Client: The target is a DNA-binding protein from Bacillales.

Target sequence: MENIHKNIGENLRNIRRSRGLSLDMAAEATGVSKAMLGQIERGESNPTVTTLWKIASGLQISFSSLMAEKSSEVSFASISRINPIIENKGKYKVFPLFPFDPRKKFEIFIVEIAPDWKQISDQHNEGVEEYITVISGEIEVIIGGRPYRIQEGSALRFAADQTHSYRNTGKAPAKCQVVMYYE

Starting minibinder: QHSLRIIRYVKFKDKDGNEIQLYLWYFPKSNSLEFDPWVFSEEKEQYVPVDLPEEDLERIEELAEEFLERVKNGEGSVNELLNEFMRAVAER

Folding the sequences together gives this model.
């Protein structure tokens, strides 16, 4: 309660960054100035309810996610309540479940990969691990040029500091849970 | 995880001898880089956010401007240039 404005600011920064938005891009999406967003993120401004609604609307998130308390014992996330980040004209969708937090050093998201689509992933830091679990469908994970086929109910763990890509080899969208761990 | 944003980190000692874990958030669409410095708090037994000393911040910002300009000029891949930036920061 005492740190409500710092809590909102941290939530905003984490959400904005997890959606791949710089302050300039967030300002464009929300109609709130870059300076004001920066002040809110640093806990230097007490935003009005109207401003918070503009932010939530522009970032396509719930108002309650901005207000979430970090000390909460239980956190809930569902892809049915998340507007995905859409890439490659709908061929790749990302549903952030639990954004990256330096205190916890992981993030969890769900991805949906269109049939016959191959998604190439950027290389990460040494020591970063990826755990990918197939929820529905099937995929081929290509790691260092070698293919690894996994299907519904199966998972793969690998060092994500190497070249990798995901190919949906099926005829339906593939859904996978991804955990990124940053050691 | 991909072209939306790249998360990296580098460890270095600031001018006061504190070991900093500096998280880097690179946003390809805007060619921008944000810093997130953290230090281990023995009191709280966890990493906590910290402000960098001005001298360290000024040096890192200079290196970052050079990195962003090199990316804009196509002087290498983002990953190659990020690695060079991270090495330059770590040499502090």
């Amino acid at each position: 309660m005492e740190n409500i404005h710092k809590n909102i600011g941290e939530n905003l920064r984490n959400i904005r960054r997890s959606r791949g938005l710089s302050l300039d891009m967030a300002a464009e999406a929300t109609g709130v100035s870059k300076a004001m967003l920066g002040q809110i993120e640093r806990g230097e401004s007490n935003p009005t309810v109207t401003t918070l609604w503009k932010i939530a609307s522009g970032l396509q998130i719930s108002f309650s996610s901005l207000m979430a308390e970090k000390s909460s014992e239980v956190s809930f996330a569902s892809i049915s309540r998340i507007n995905p980040i859409i890439e490659n004209k709908g061929k790749y969708k990302v549903f952030p479940l639990f954004p990256f937090d330096p205190r916890k050093k992981f993030e969890i998201f769900i991805v949906e990969i269109a049939p016959d689509w191959k998604q190439i992933s950027d290389q990460h830091n040494e020591g970063v691990e990826e755990y990918i679990t197939v929820i529905s469908g099937e995929i081929e994970v290509i790691i260092g040029g070698r293919p690894y086929r996994i299907q519904e109910g199966s998972a793969l763990r690998f060092a994500a500091d190497q070249t990798h890509s995901y190919r949906n080899t099926g005829k339906a969208p593939a859904k996978c849970q991804v955990v990124m761990y940053y050691e | 995880q991909h072209s939306l944003r790249i998360i990296r980190y580098v460890k270095f000692k600031d001018k006061d001898g504190n070991e900093i874990q500096l998280y880097l958030w690179y946003f390809p669409k805007s060619n921008s880089l944000e810093f997130d410095p953290w230090v281990f708090s023995e009191e709280k037994e966890q990493y906590v956010p910290v402000d960098l000393p001005e001298e360290d911040l000024e040096r890192i910002e200079e290196l970052a401007e050079e990195f962003l300009e090199r990316v804009k000029n196509g002087e290498g891949s983002v990953n190659e240039l990020l690695n060079e930036f991270m090495r330059a920061v770590a040499e502090r």

Consultant: All structures and binding effects here are computed estimates, and none has been tested by experiment.

Client: What does Q1T do at the binder's N-terminus?

Consultant: Q1 rests against the target's F109. With threonine there, predicted binding is about the same. T1 makes backbone hydrogen bonds to the target's Y92 and Y166, hydrogen-bonds to S121 and contacts H124 and M180. These contacts bring no clear gain, so the starting sequence remains the working design.

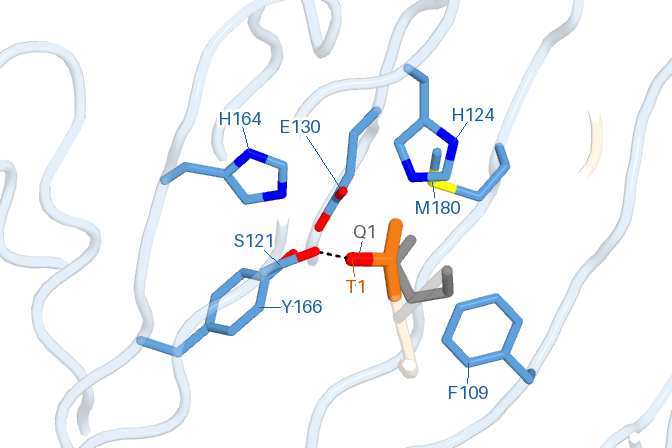
Q1T near target F109, S121 and Y166, with the old side chain gray, the new one orange and target residues blue. Here and below, any dashes link polar atoms that lie close in one sampled model; a bond that most other predictions lack is treated as absent in the text.

Client: How about R8A, in the binder's first strand?

Consultant: R8 hydrogen-bonds to the backbone of target Q123 and lies against H124 and N125. The modelled interaction holds steady. Alanine only grazes N125, but binder N79 picks up a hydrogen bond to the Q123 backbone, which may compensate. The substitution is not kept.

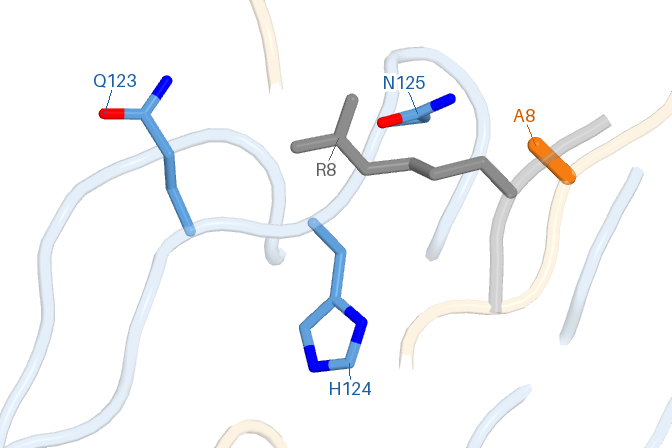
R8A beside target Q123, H124 and N125.

Client: And E34L, in the third strand?

Consultant: E34 forms salt bridges with the target's R16 and R17. Leucine is predicted to weaken binding. No reliable bound arrangement emerges, so new contacts cannot be described, but a hydrocarbon side chain cannot balance two arginines, and the lost charge pairing is the likely cause.

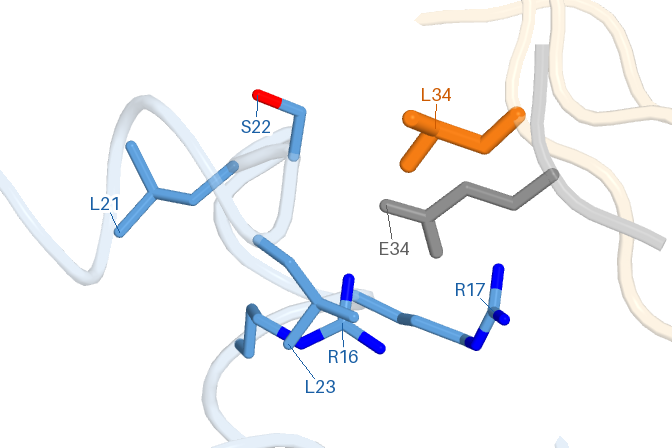
E34L with target R16 and R17.

Client: What if S32L and D36V go into that strand together?

Consultant: Binder S32 just brushes target S22, while D36 forms a salt bridge with target R17. The modelled interaction gets much weaker, and the binder's placement becomes uncertain. Removing an acidic partner of R17 is a plausible reason, although the bulkier leucine could also contribute.

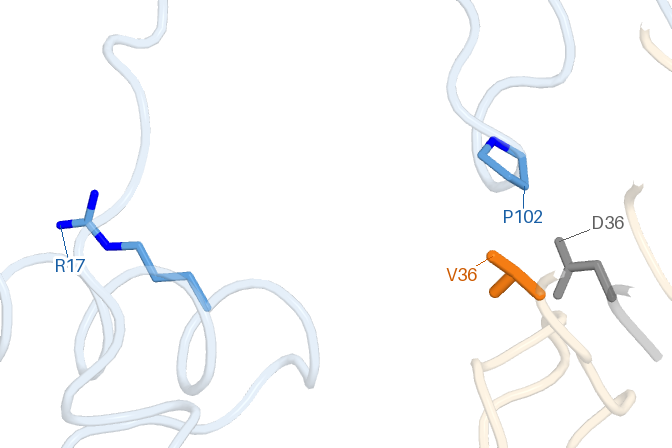
D36V near target R17 and P102.

Client: What happens with Y9M?

Consultant: Y9, in the binder's first strand, lies against the target's N125 and E183 and makes hydrogen bonds with both. Predicted binding hardly changes. Methionine keeps only faint contact with them, while binder R5 gains a hydrogen bond to the backbone of target R17. The tyrosine seems dispensable, but the working design stays as it is.

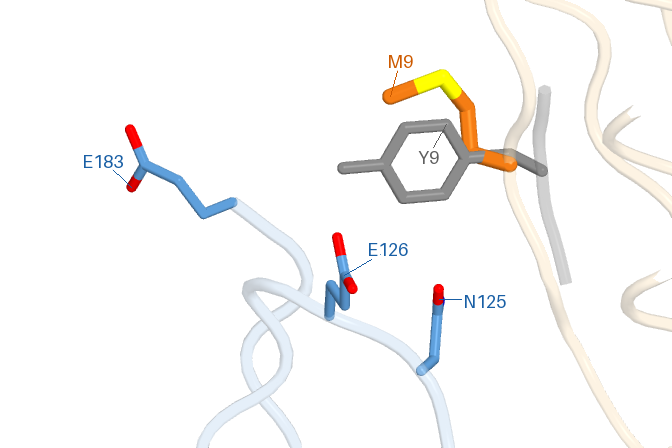
Y9M beside target N125, E126 and E183.

Client: How does a design with E34Y and W38D fare?

Consultant: In the binder's third strand, E34 pairs with target R16 and R17, and W38 lies against target P102 and R103. This combination is predicted to weaken binding greatly. The model cannot place the binder with confidence. Losing both the salt bridges and a broad aromatic surface probably explains the drop.

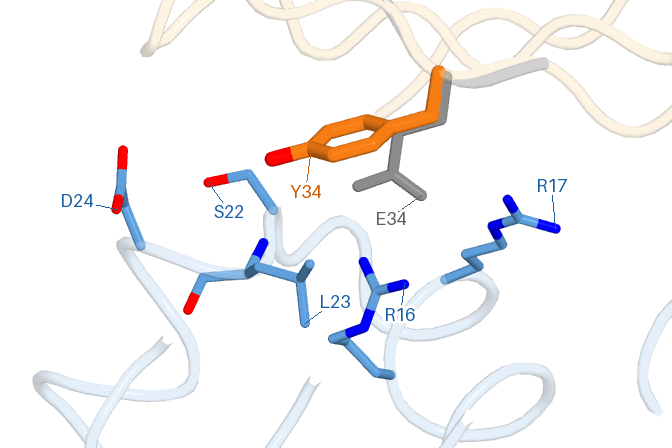
E34Y, laid onto the earlier design's pose, near target R16 and R17.

Client: And E34Y alone?

Consultant: It replaces the same partner of target R16 and R17, leaving binder W38 in place. The modelled interaction gets weaker, though less severely than with the pair. The bound arrangement is again uncertain. Tyrosine and leucine both lack the negative charge that this position appears to need, and the comparison suggests that W38D does additional harm.

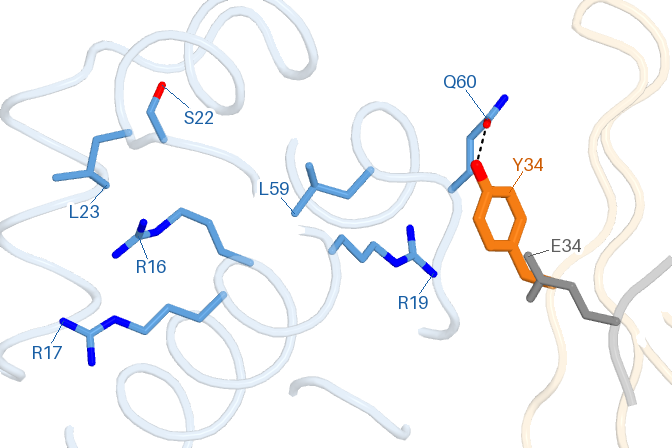
E34Y with target R16, R17 and L23.

Client: Suppose L4I accompanies E34Y?

Consultant: L4, in the binder's N-terminal loop, contacts target G20 and I85, and E34 pairs with the two arginines. Predicted binding is weaker than for the working design, with no dependable pose. That resembles E34Y alone, so isoleucine offers no evident rescue, and its own effect is unclear.

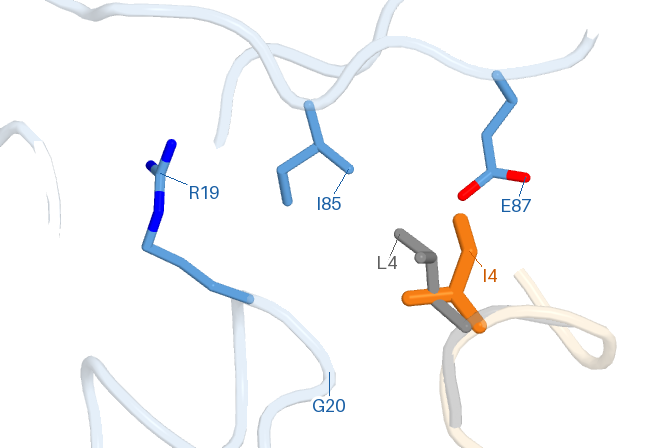
L4I, laid onto the earlier design's pose, near target G20 and I85.

Client: What about S30P, in the loop between the binder's second and third strands?

Consultant: S30 hydrogen-bonds to target S22 and touches M25. The substitution leaves the modelled interaction essentially unchanged. Proline sits against the target's D24 and M25, perhaps making up for the lost hydrogen bond. Binder H2 also gains contact with target I85, and binder Y9 bonds to the backbone of target E126. Proline is not carried forward.

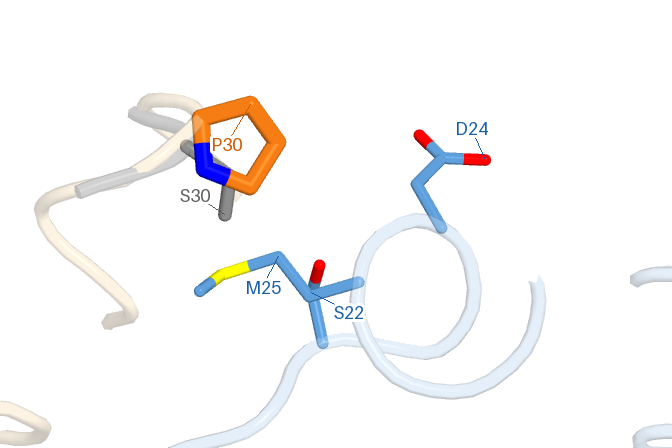
S30P beside target S22, D24 and M25.

Client: What do I7P and F27Y do together?

Consultant: I7, in the binder's first strand, nestles against target F100 and Y182. F27, in the second, covers target R17, G20, L21 and S22. The pair is predicted to weaken binding, and no convincing complex forms in the model. Proline removes a backbone NH and could distort the strand, while tyrosine's hydroxyl may fit poorly. Either could be responsible.

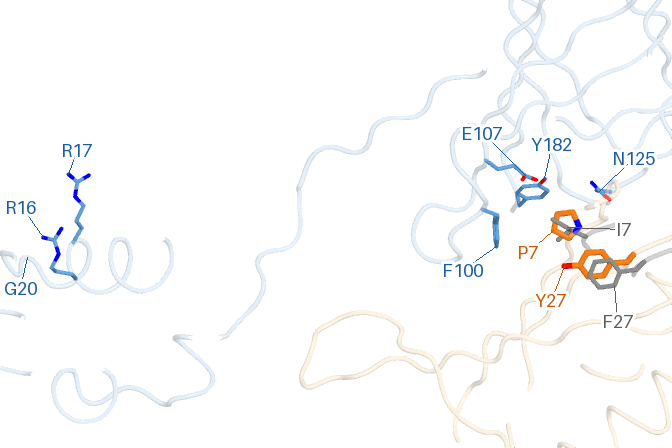
F27Y and I7P with target R17, G20, F100 and Y182.

Client: And Q1E with W25R?

Consultant: Binder Q1 touches target F109, and W25, in the second strand, lies against target R17 and F100. The modelled interaction gets weaker, leaving the binder's position unresolved. Arginine would replace a large aromatic surface with a positive charge beside R17, which seems unfavorable, but its effect cannot be separated from the glutamate's.

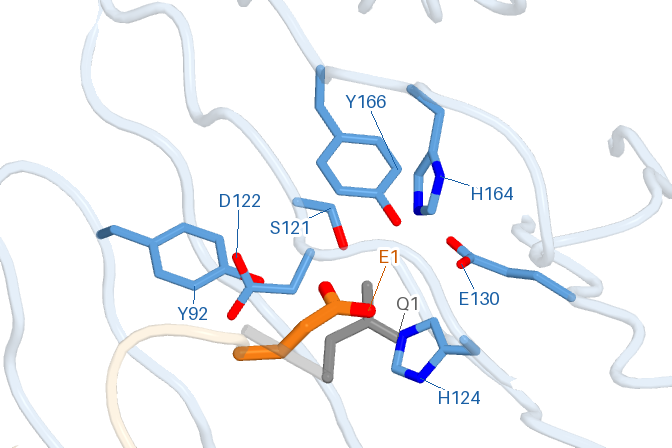
Q1E, laid onto the earlier design's pose, near target Y92, E130 and Y166.

Client: How does Q21R fare?

Consultant: Q21, in the binder's second strand, has only glancing contact with target K105. There is no appreciable change in predicted binding. Arginine hydrogen-bonds to the backbone of target E183 but brings its positive charge close to K105, and the two effects may cancel. It is not adopted.

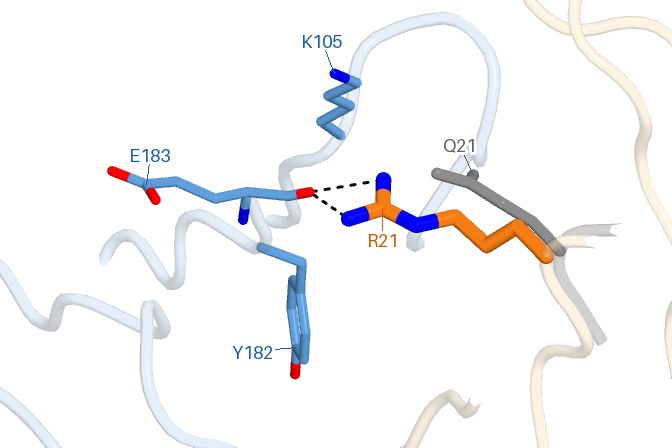
Q21R near target K105, Y182 and E183.

Client: What about R5Y together with Y9K?

Consultant: R5, in the binder's N-terminal loop, touches target G20 and forms a salt bridge with E107. Y9 contacts and hydrogen-bonds to target N125 and E183. The modelled interaction gets stronger, and this becomes the working design.

Y5 lies against the target's R17, S18 and E107, with a hydrogen bond to E107, whereas K9 only skims E183. Binder Q1 also gains contacts with target H164 and Y166, and binder H2 with target V94. The new ring may help by combining surface contact with a polar bond, though neither substitution is tested alone.

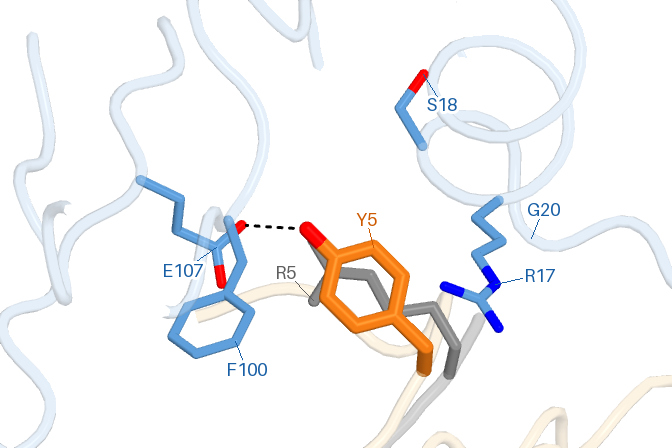
R5Y with target R17, S18 and E107.

Client: What does R8Q do on that background?

Consultant: Binder R8 now rests only against target N125. Glutamine is predicted to strengthen binding, so it joins R5Y and Y9K in the working design. Q8 makes just faint contact with the target's H124 and N125, so the contacts do not explain the gain. Losing the charge is not an obvious explanation either, since alanine makes little difference in the starting design.

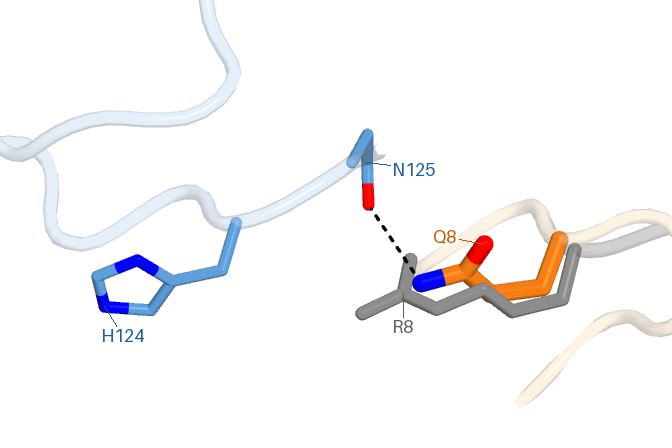
R8Q beside target H124 and N125.

Client: How about F27K with S30H?

Consultant: Binder F27 covers target R17, G20 and L21 here, while S30 hydrogen-bonds to target S22 and touches M25. Predicted binding becomes far weaker, without a trustworthy bound arrangement. Lysine would trade a flat ring for a positive charge near R17. That is a plausible cause, especially as position 30 tolerates proline, but histidine may share the responsibility.

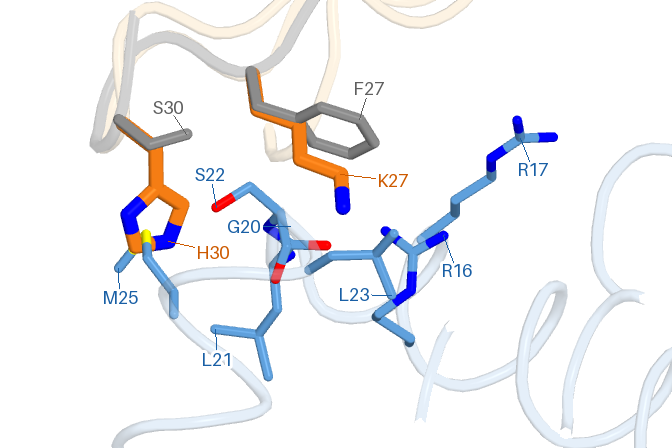
F27K and S30H, laid onto the earlier design's pose, near target R17, G20, S22 and M25.

Client: What happens when Q1T is paired with S32D?

Consultant: In the working design, Q1 makes backbone hydrogen bonds to target Y92 and Y166 and touches Q123 and M180. S32 has minimal contact with target S22. Together the substitutions are predicted to strengthen binding, and both enter the working design.

T1 keeps those backbone bonds and adds others to the target's S121 and H164. It also hydrogen-bonds to H124 and fits against F109, E130 and M180. D32 sits against target S22 and hydrogen-bonds to it, despite the like charge of target D24 nearby. Better anchoring at both sites may explain the gain. Q1T alone is neutral in the starting design, but the background differs, so neither substitution can take sole credit.

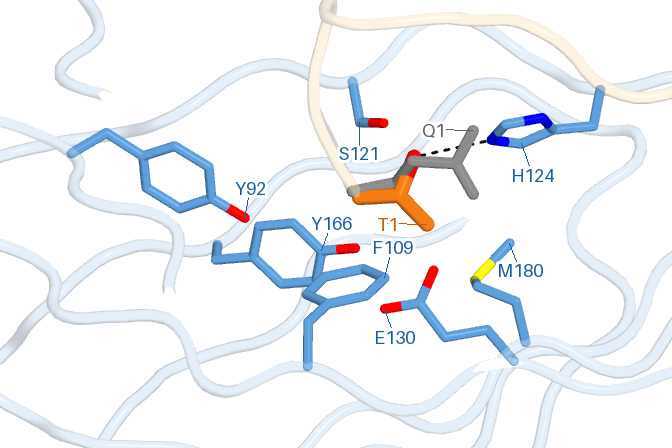
Q1T among target Y92, F109, S121, H124 and Y166.

Client: And L4R with M86I?

Consultant: Binder L4 now lies against target I85 and V94, while M86, in the binder's second helix, scarcely reaches target N125. The modelled interaction gets weaker. R4 hydrogen-bonds to the backbone of target S18 and contacts R19, G20 and I85, but no longer V94. I86 makes no lasting target contact, and binder T1 and H2 rearrange their contacts. Arginine probably suits this hydrophobic patch less well than leucine, though M86I could matter too.

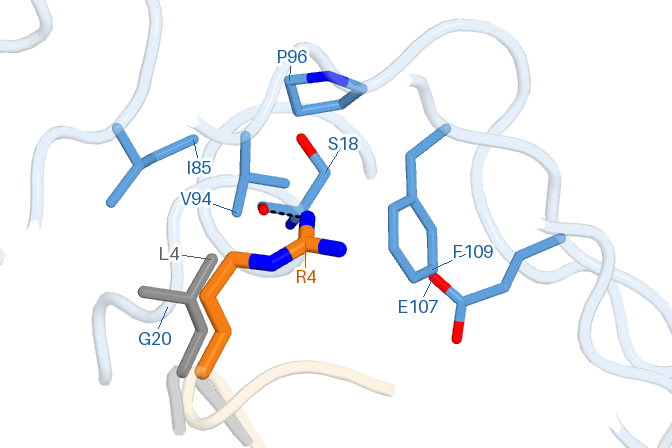
L4R near target S18, G20, I85 and V94.

Client: What does F27D do?

Consultant: Binder F27 spans target R17, G20, L21 and S22. Aspartate is predicted to weaken binding sharply. It retains only a trace of contact with S22, the binder shifts, and T1 loses contacts with target H124 and M180. Even near an arginine, a small acid apparently cannot replace the ring's broad surface.

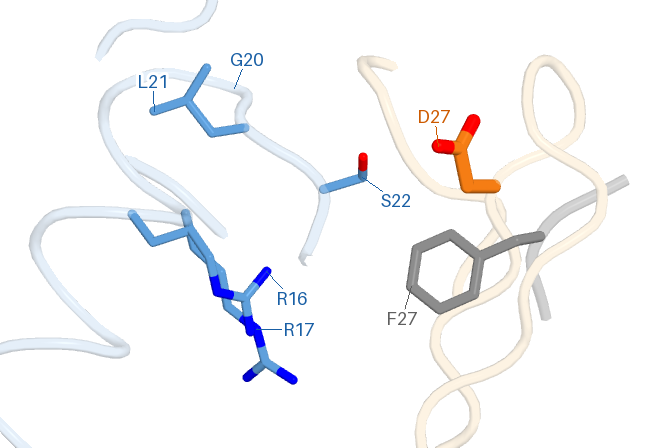
F27D with target R17, G20, L21 and S22.

Client: Which design is best overall?

Consultant: The one carrying Q1T, R5Y, R8Q, Y9K and S32D. Its predicted binding is much stronger than the starting design's, and its interface is modelled with confidence.

Final sequence: THSLYIIQKVKFKDKDGNEIQLYLWYFPKSNDLEFDPWVFSEEKEQYVPVDLPEEDLERIEELAEEFLERVKNGEGSVNELLNEFMRAVAER

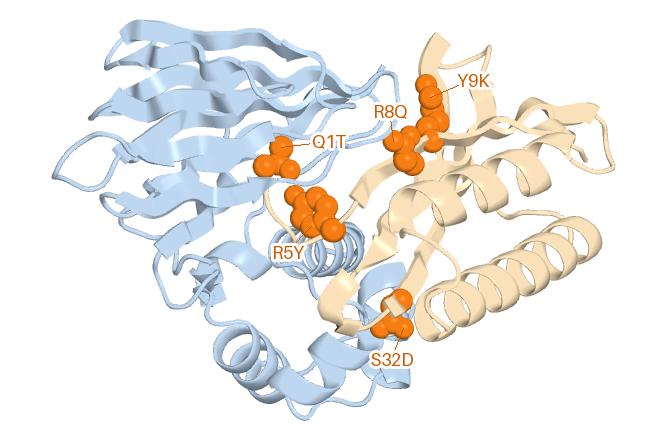
The final complex, with the target pale blue, the binder pale orange and side chains that differ from the start as orange spheres.

Client: So what does this target want from a binder?

Consultant: The predictions favor acidic residues at binder position 34, facing target R16 and R17, and probably at 36, facing R17. They favor phenylalanine at 27, over target R17 and G20 to S22, and tryptophan at 38, against P102 and R103. Binder L4 on target I85 and V94, and binder I7 and W25 around target F100, also look worth keeping, though that evidence comes from paired substitutions.

The favored polar anchors, likewise from pairs, are binder T1 near target Y92 and Y166, Y5 at target E107, and D32 at target S22. Glutamine is preferred at binder position 8, while 9, 21 and 30 tolerate some change. The predictions argue against removing the acids that face the arginines, placing charges on the hydrophobic contacts and, more tentatively, putting proline in the first strand.